Redesigning a nanobody against an ACT domain-containing protein

The target is an ACT domain-containing protein from an Acidobacteriota bacterium.

Target sequence: MARVVLPKLAALCGHGVLMDVECRAKGVRSMPKVNQLTVHCENRPGALARIAEVLGHTKVNILGFLLTTSGAKGSVKLVVNNVGKAKKALDGAGLPYTEEVVLHLKLANTPGSLGRFARRLAAKDINITSGYQTIVKGSRNASIVLEVSHLNQAVRLARSTPSDRLGY

Starting nanobody, numbered sequentially along the chain: QVQLQESGGGLVQPGGSLRLSCAASGSISSIKVLGWYRQAPGKQREQVATISRGGSTYYADSVKGRFTISRDNAKNTVYLQMNSLKPEDTAVYYCNAYLNYNSPDWDMSWGQGTQVTVSS

Predicted starting complex, target first:
Amino acid sequence: MARVVLPKLAALCGHGVLMDVECRAKGVRSMPKVNQLTVHCENRPGALARIAEVLGHTKVNILGFLLTTSGAKGSVKLVVNNVGKAKKALDGAGLPYTEEVVLHLKLANTPGSLGRFARRLAAKDINITSGYQTIVKGSRNASIVLEVSHLNQAVRLARSTPSDRLGY
Amino acid sequence: QVQLQESGGGLVQPGGSLRLSCAASGSISSIKVLGWYRQAPGKQREQVATISRGGSTYYADSVKGRFTISRDNAKNTVYLQMNSLKPEDTAVYYCNAYLNYNSPDWDMSWGQGTQVTVSS
Repeated sequence: MARVVLPKLAALCGHGVLMDVECRAKGVRSMPKVNQLTVHCENRPGALARIAEVLGHTKVNILGFLLTTSGAKGSVKLVVNNVGKAKKALDGAGLPYTEEVVLHLKLANTPGSLGRFARRLAAKDINITSGYQTIVKGSRNASIVLEVSHLNQAVRLARSTPSDRLGY
Repeated sequence: QVQLQESGGGLVQPGGSLRLSCAASGSISSIKVLGWYRQAPGKQREQVATISRGGSTYYADSVKGRFTISRDNAKNTVYLQMNSLKPEDTAVYYCNAYLNYNSPDWDMSWGQGTQVTVSS
């Protein structure tokens, strides 16, 4: 009985029958996605410091990051509190970057929560290529970012995840 | 890949000018950003100026108003016009290219460098 009501509402939002404002007000379009910025850099002392200082001078907070290196090359993946400001700051500093949409999860901060969700992704043949934690102010949930092979499917899986997630 | 060849360095008195050139060859369609970096003795290499394929430029604060980066797409060459040179500009200047940076196979290519010396 609840399934008939839920698919009906989701279909209306998915086909544009309801306005985006109405769908957001009803909570149908959950946002388990976030924009990630990737800055390519040399693998040398001061690379992360420069990126963080450029963002900090414009009062952009880094909510989470992942630094990876390979030989002389490095990459810093970032989730920030203001993507538009961050992009302007990086442009102004001559720091090349890319922008990606990635999975953003709020999972119960209990043993097994990540493992259960990651198993559900694996059951759908969705690969995880990177992951890191982010800060979420005032939340008792664990907040993480995952890069995945099939984002839209992973988003649907995240939205259908039941009471294991503590609320905002 | 991409090969970068710098030229135009030399000795110049304070207040003088030099124009550096960097010719790119090879897989030049992969180049997204071209730039100039410099390294003084005992210091880390620092970014001086960059120019994107679309013409957007960046300058370090220490060179703004004195240096101009430009690009000749027909010759696949980037230039650094350096005016009002100071002893502090003394360094080896390197040409740099960022390749395929929207892709997992992104890379950087460097020239061998050209010496610029500013002294009386």

All structures and outcomes here are computed predictions, and none has been measured in an assay.

What happens with the replacement D107→Y in the binder's CDR3 loop?

Result: The candidate comes out behind in the prediction. D107 forms a salt bridge with target K73, which a neutral tyrosine cannot do. Losing that charge pair may be the cost, although the new pose is too uncertain to tell.

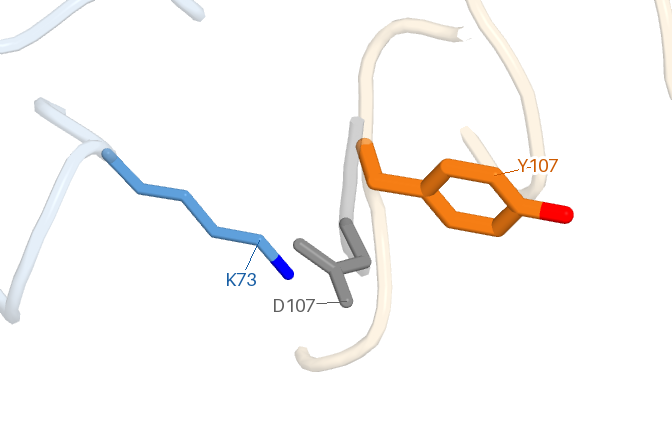
D107→Y beside target K73, with the old side chain gray, the new one orange and the target blue. These views use one predicted model apiece and draw its polar contacts as dashes; the text follows the consensus of the predictions, so the two can differ.

Can CDR3 take smaller side chains, Y98→T and W106→Y?

Result: By the score, this pair is inferior. Both original rings lie against target H40, and W106 also hydrogen-bonds to it and touches target K73 and G74. Smaller residues probably cover this patch less well, but no reliable pose emerges.

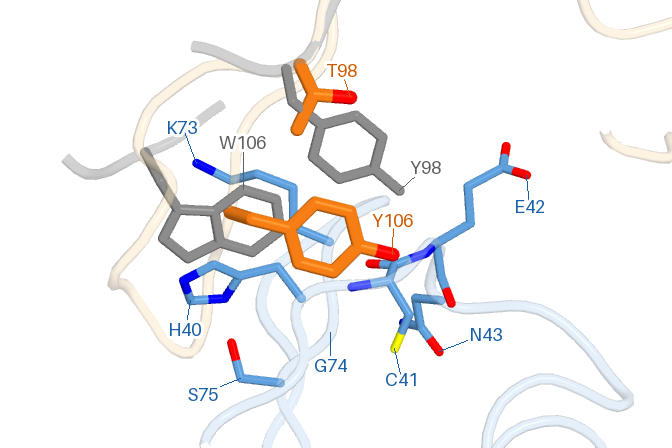
Y98→T and W106→Y, overlaid on the earlier pose near target H40, K73 and G74.

What about G54→S in CDR2 with M108→F in CDR3?

Result: This candidate comes out far ahead in the prediction and becomes the parent sequence, the base for further replacements. Binder position 54 has no stable target contact before or after. M108 lies against target E42 and K73, whereas F108 lies against C41 and E42, where a rigid ring may fit the strand better than flexible methionine. Meanwhile, binder Y98 gains a hydrogen bond to target H40, and D107 loses its salt bridge. Neither replacement is tested alone, so the credit belongs to the pair.

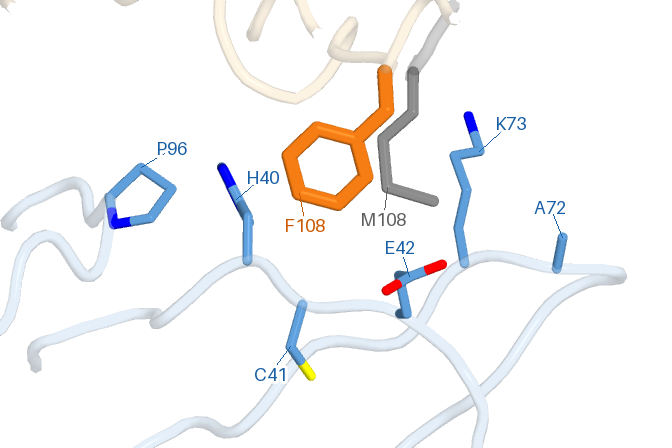
M108→F among target H40, C41, E42 and K73.

How do Y58→K, Y98→V and D107→W fare together?

Result: They fall far behind, with no dependable pose. In the parent sequence, Y58 of CDR2 rests on target G92, A93 and G94 at a helix end and hydrogen-bonds to target R50. Binder Y98 meets target H40 and P96, while D107 only grazes target K73. Removing two well-placed rings is a plausible cause.

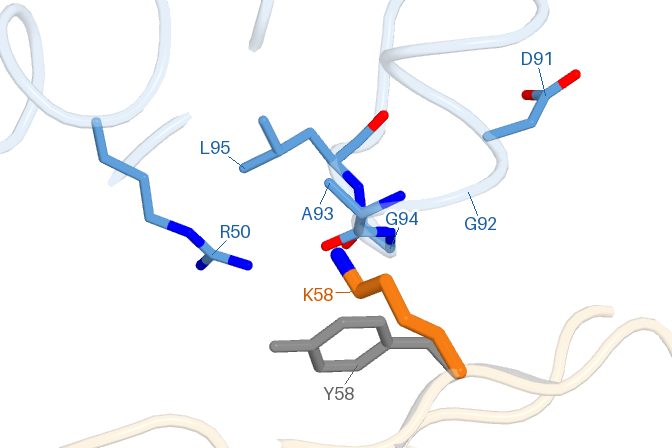
Y58→K, overlaid on the earlier pose near target R50 and G92 to G94.

What if Y58→K comes with T50→P and F108→L instead?

Result: The candidate is far inferior by the score and cannot be placed with confidence. It gives up the rings facing the target's helix end and its C41 and E42. Binder T50 only brushes target G94, but proline there could distort the binder's backbone.

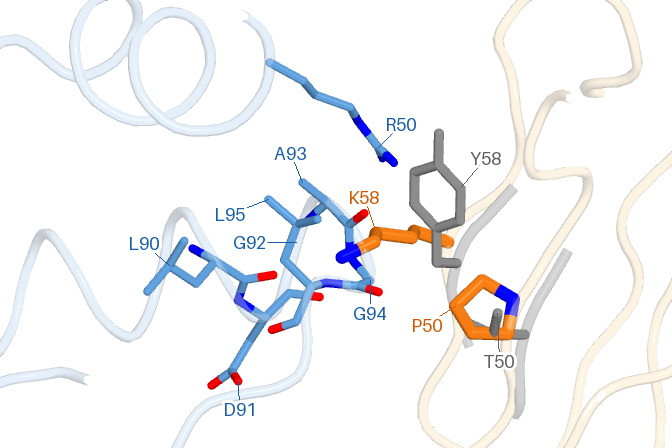
Y58→K and T50→P, overlaid on the earlier pose near target R50 and G92 to G94.

What does Y98→F do alone?

Result: It comes out far behind in the prediction. Phenylalanine keeps the ring but lacks the hydroxyl, which suggests that binder Y98's hydrogen bond to target H40 matters. The candidate's own pose is uncertain.

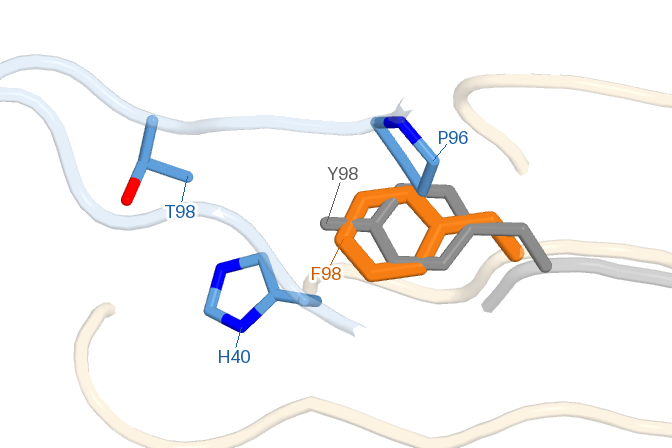
Y98→F beside target H40, P96 and T98.

How about S30→G in CDR1 with S103→P in CDR3?

Result: The score marks the pair as far inferior, and the pose is unreliable. Neither serine has a lasting contact with the target, so contacts do not explain this. Glycine loosens a backbone and proline restricts it, so loop shape may be involved.

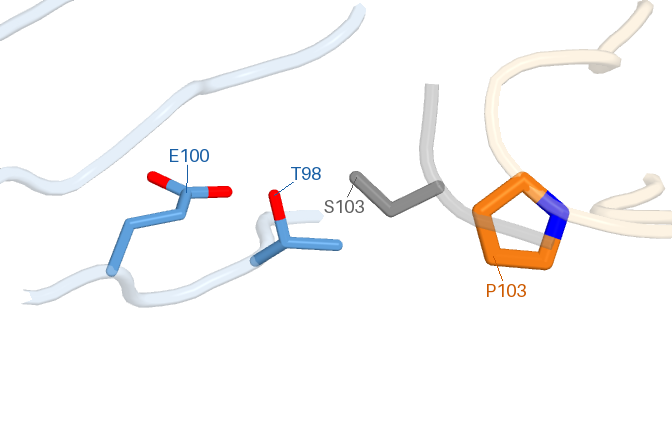
S103→P with target T98 and E100.

What follows from Y98→F, N100→L and D107→E, all in CDR3?

Result: The prediction puts this candidate far behind. Binder F98 still lies against target H40 and P96, but without the hydrogen bond. L100 settles against target T98, which N100 only skims, and E107 loses the faint contact with target K73. The closer fit of leucine apparently cannot offset the losses.

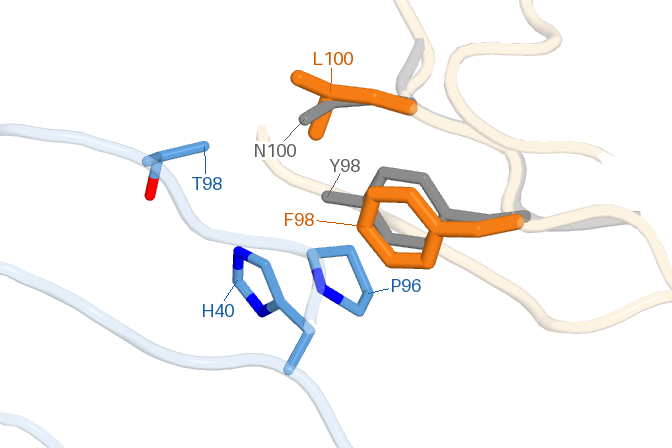
Y98→F and N100→L beside target H40, P96 and T98.

And if Y98→F and D107→E are joined by S103→P?

Result: This is also far inferior by the score. There is no trustworthy pose to inspect, but the set removes the hydroxyl facing target H40, a change that is very costly alone. The effects of the other two replacements cannot be separated.

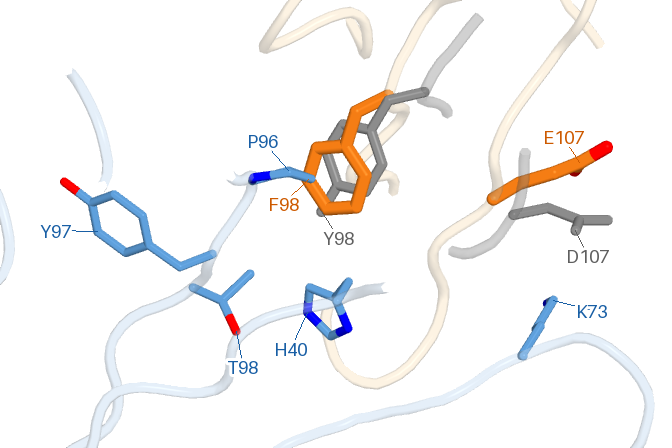
Y98→F and D107→E near target H40, K73 and P96.

How does CDR2 respond to T50→S and Y58→E?

Result: The candidate lands far behind, its placement unresolved. Glutamate could in principle pair with target R50, but it lacks the flat face that tyrosine lays over target G92 to G94. That surface of small residues may suit a ring better.

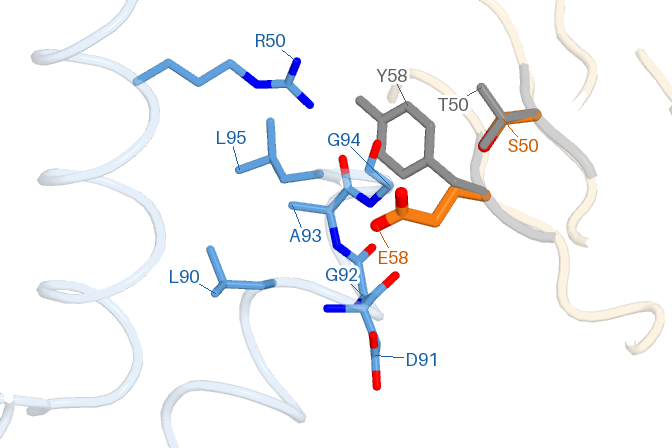
Y58→E and T50→S, overlaid on the earlier pose near target R50 and G92 to G94.

What do Y98→F and N100→L do with D107 left in place?

Result: They are inferior to the parent sequence by the score. Again the hydrogen bond to target H40 disappears and L100 rests on target T98. The setback is smaller than with Y98→F alone or with D107→E added, hinting that leucine helps and glutamate hurts in this setting.

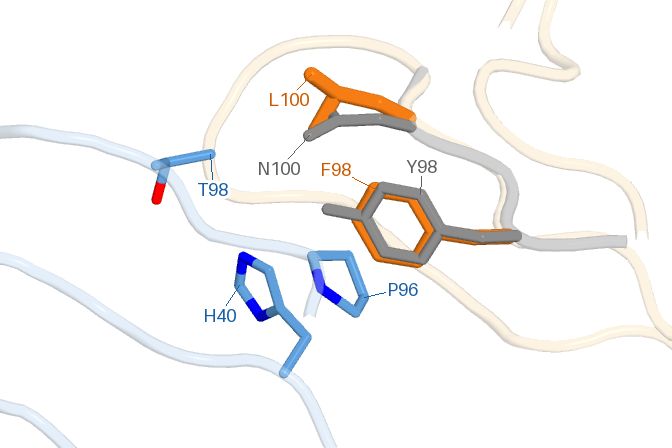
Y98→F and N100→L with target H40, P96 and T98.

What about D107→E with F108→K?

Result: The pair comes out far behind, without a credible pose. Lysine might seem a partner for target E42, but F108 lies against that residue and C41. A flexible, charged chain is probably a poor substitute for that packing, and D107→E may contribute too.

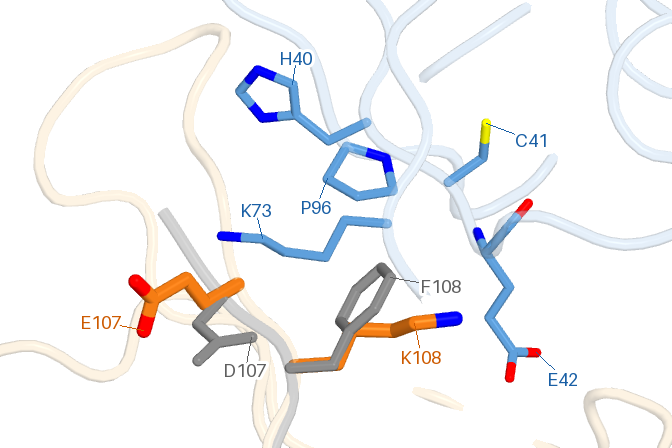
F108→K and D107→E, overlaid on the earlier pose near target C41, E42 and K73.

How do N100→T and W106→F compare with the parent sequence?

Result: By the score, they are far inferior. Binder F106 still touches target H40 and K73 and keeps the backbone hydrogen bond to K73, but the smaller ring no longer reaches G74. Binder T100 loses the light contacts with target H40 and T98. Either loss could matter.

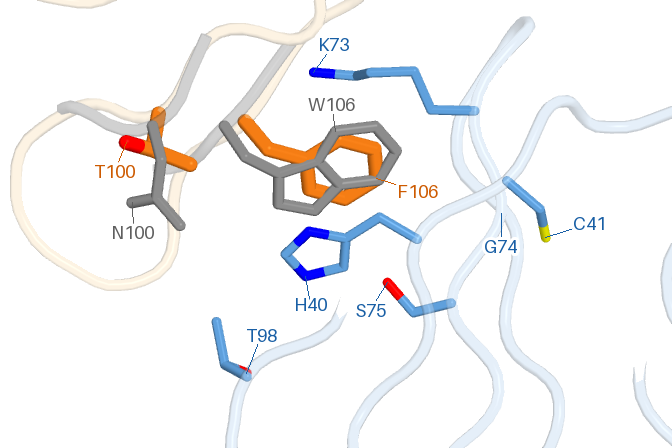
W106→F and N100→T near target H40, K73, G74 and T98.

What happens with two polar amides, W106→N and F108→Q?

Result: The prediction leaves them far behind and finds no firm pose. The original rings together cover target H40, C41, E42, K73 and G74. Amides can form hydrogen bonds, but likely offer too little nonpolar surface here.

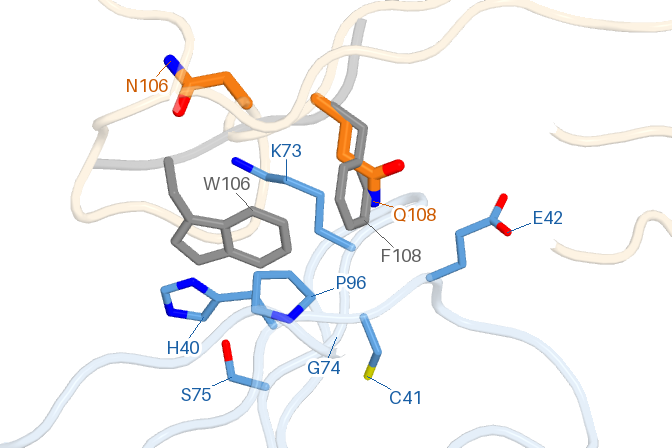
W106→N and F108→Q, overlaid on the earlier pose near target H40 to E42, K73 and G74.

What does N100→L do alone?

Result: It comes out ahead in the prediction and joins the parent sequence. Where asparagine only skims target H40 and T98, leucine sits against T98, whose methyl group may suit a nonpolar neighbor. This time binder Y98 keeps its hydroxyl, the only difference from the earlier Y98→F and N100→L pair.

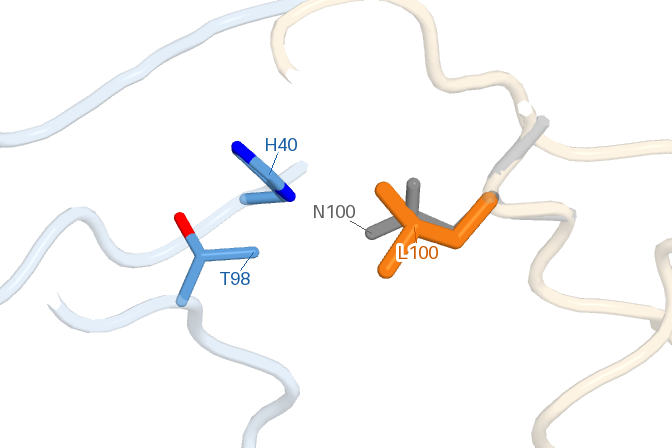
N100→L beside target H40 and T98.

What about I28→T and V33→Q in CDR1, with L99→V in CDR3?

Result: The candidate is superior by the score, and all three replacements enter the parent sequence. None of the old residues holds a target contact, but Q33 now hydrogen-bonds to the backbone of target G94, which valine's side chain cannot do. Elsewhere, binder Y58 loses its hydrogen bond to target R50, and W106 loses contact with target G74. The new bond may explain the gain, though V33→Q is never tested alone.

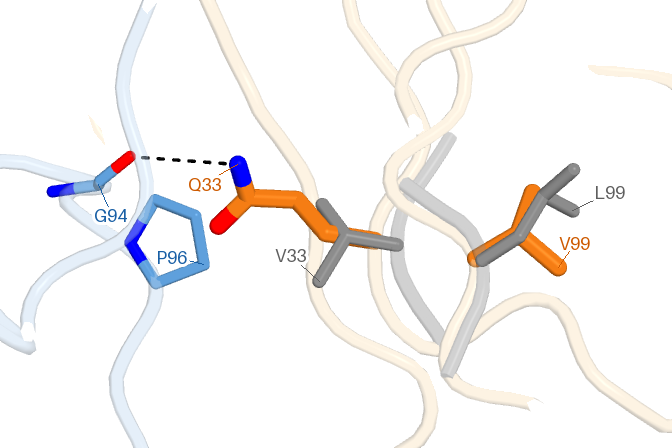
V33→Q and L99→V near target G94 and P96.

How does S56→N in CDR2 fare?

Result: It comes out about level, so the parent sequence keeps serine. Neither residue makes a consistent target contact, which fits a neutral exchange of small polar side chains.

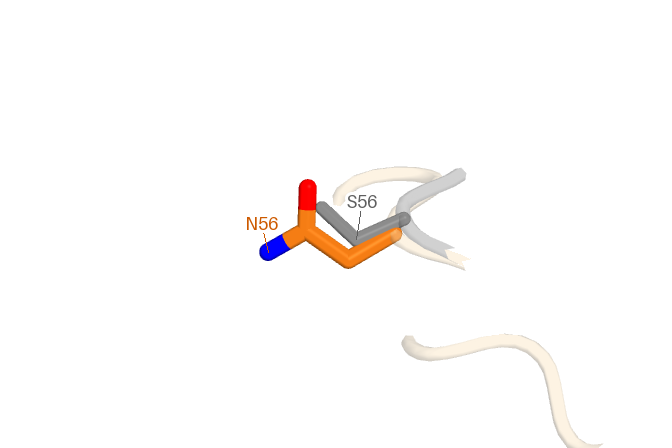
S56→N, with no target residue close enough to draw.

What comes of Y58→P, L100→M and F108→G?

Result: The candidate falls far behind in the prediction and adopts a different pose. Binder P58 touches target E99 instead of the helix end, while M100 and G108 make no stable contact. The parent's F108 spans target H40, C41, E42 and P96, so removing it along with Y58 plausibly takes away two anchors.

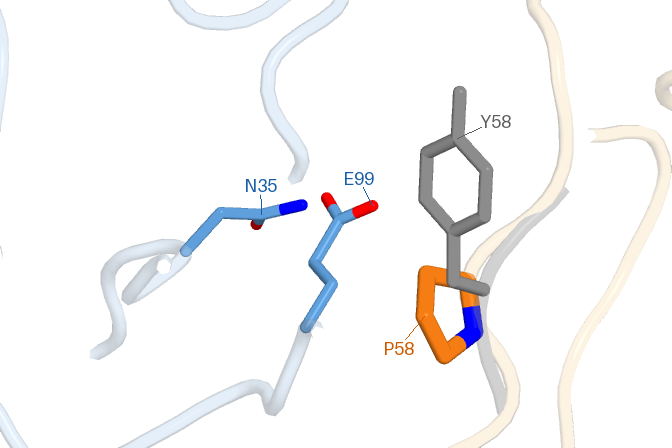
Y58→P near target N35 and E99, with the old binder overlaid on the new pose.

The best design carries I28→T, V33→Q, G54→S, L99→V, N100→L and M108→F. It comes out far ahead of the start, with a confidently predicted interface.

Final sequence: QVQLQESGGGLVQPGGSLRLSCAASGSTSSIKQLGWYRQAPGKQREQVATISRSGSTYYADSVKGRFTISRDNAKNTVYLQMNSLKPEDTAVYYCNAYVLYNSPDWDFSWGQGTQVTVSS

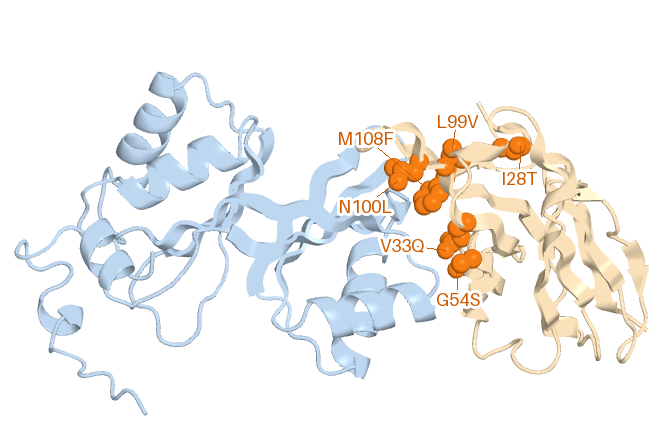
The final complex, with the target pale blue, the binder pale orange and side chains that differ from the start as orange spheres.

Against this target, the predictions favor an aromatic CDR3 over the strand running from H40 to E42. They prefer tyrosine at binder position 98, with its hydroxyl for target H40, and phenylalanine at 108 for broad packing. Tryptophan at 106 covers target H40 and K73, and leucine at 100 suits target T98.

Near the target's helix end, the favored design lays Y58 over G92 to G94 and offers Q33 to the G94 backbone. The binder's framework, never varied here, supplies the rest: R45 forms a salt bridge with target E42, W110 rests on that same glutamate, Q44 and R45 hydrogen-bond to target R44, and Q47 bonds to target R50 and G94.

The clearest thing to avoid is losing the hydroxyl of binder Y98. The predictions also disfavor candidates that shrink or remove the rings at 58, 106 and 108 or introduce prolines, though that evidence comes from combined replacements. Binder position 107 is best left as aspartate, since every candidate that changes it comes out behind.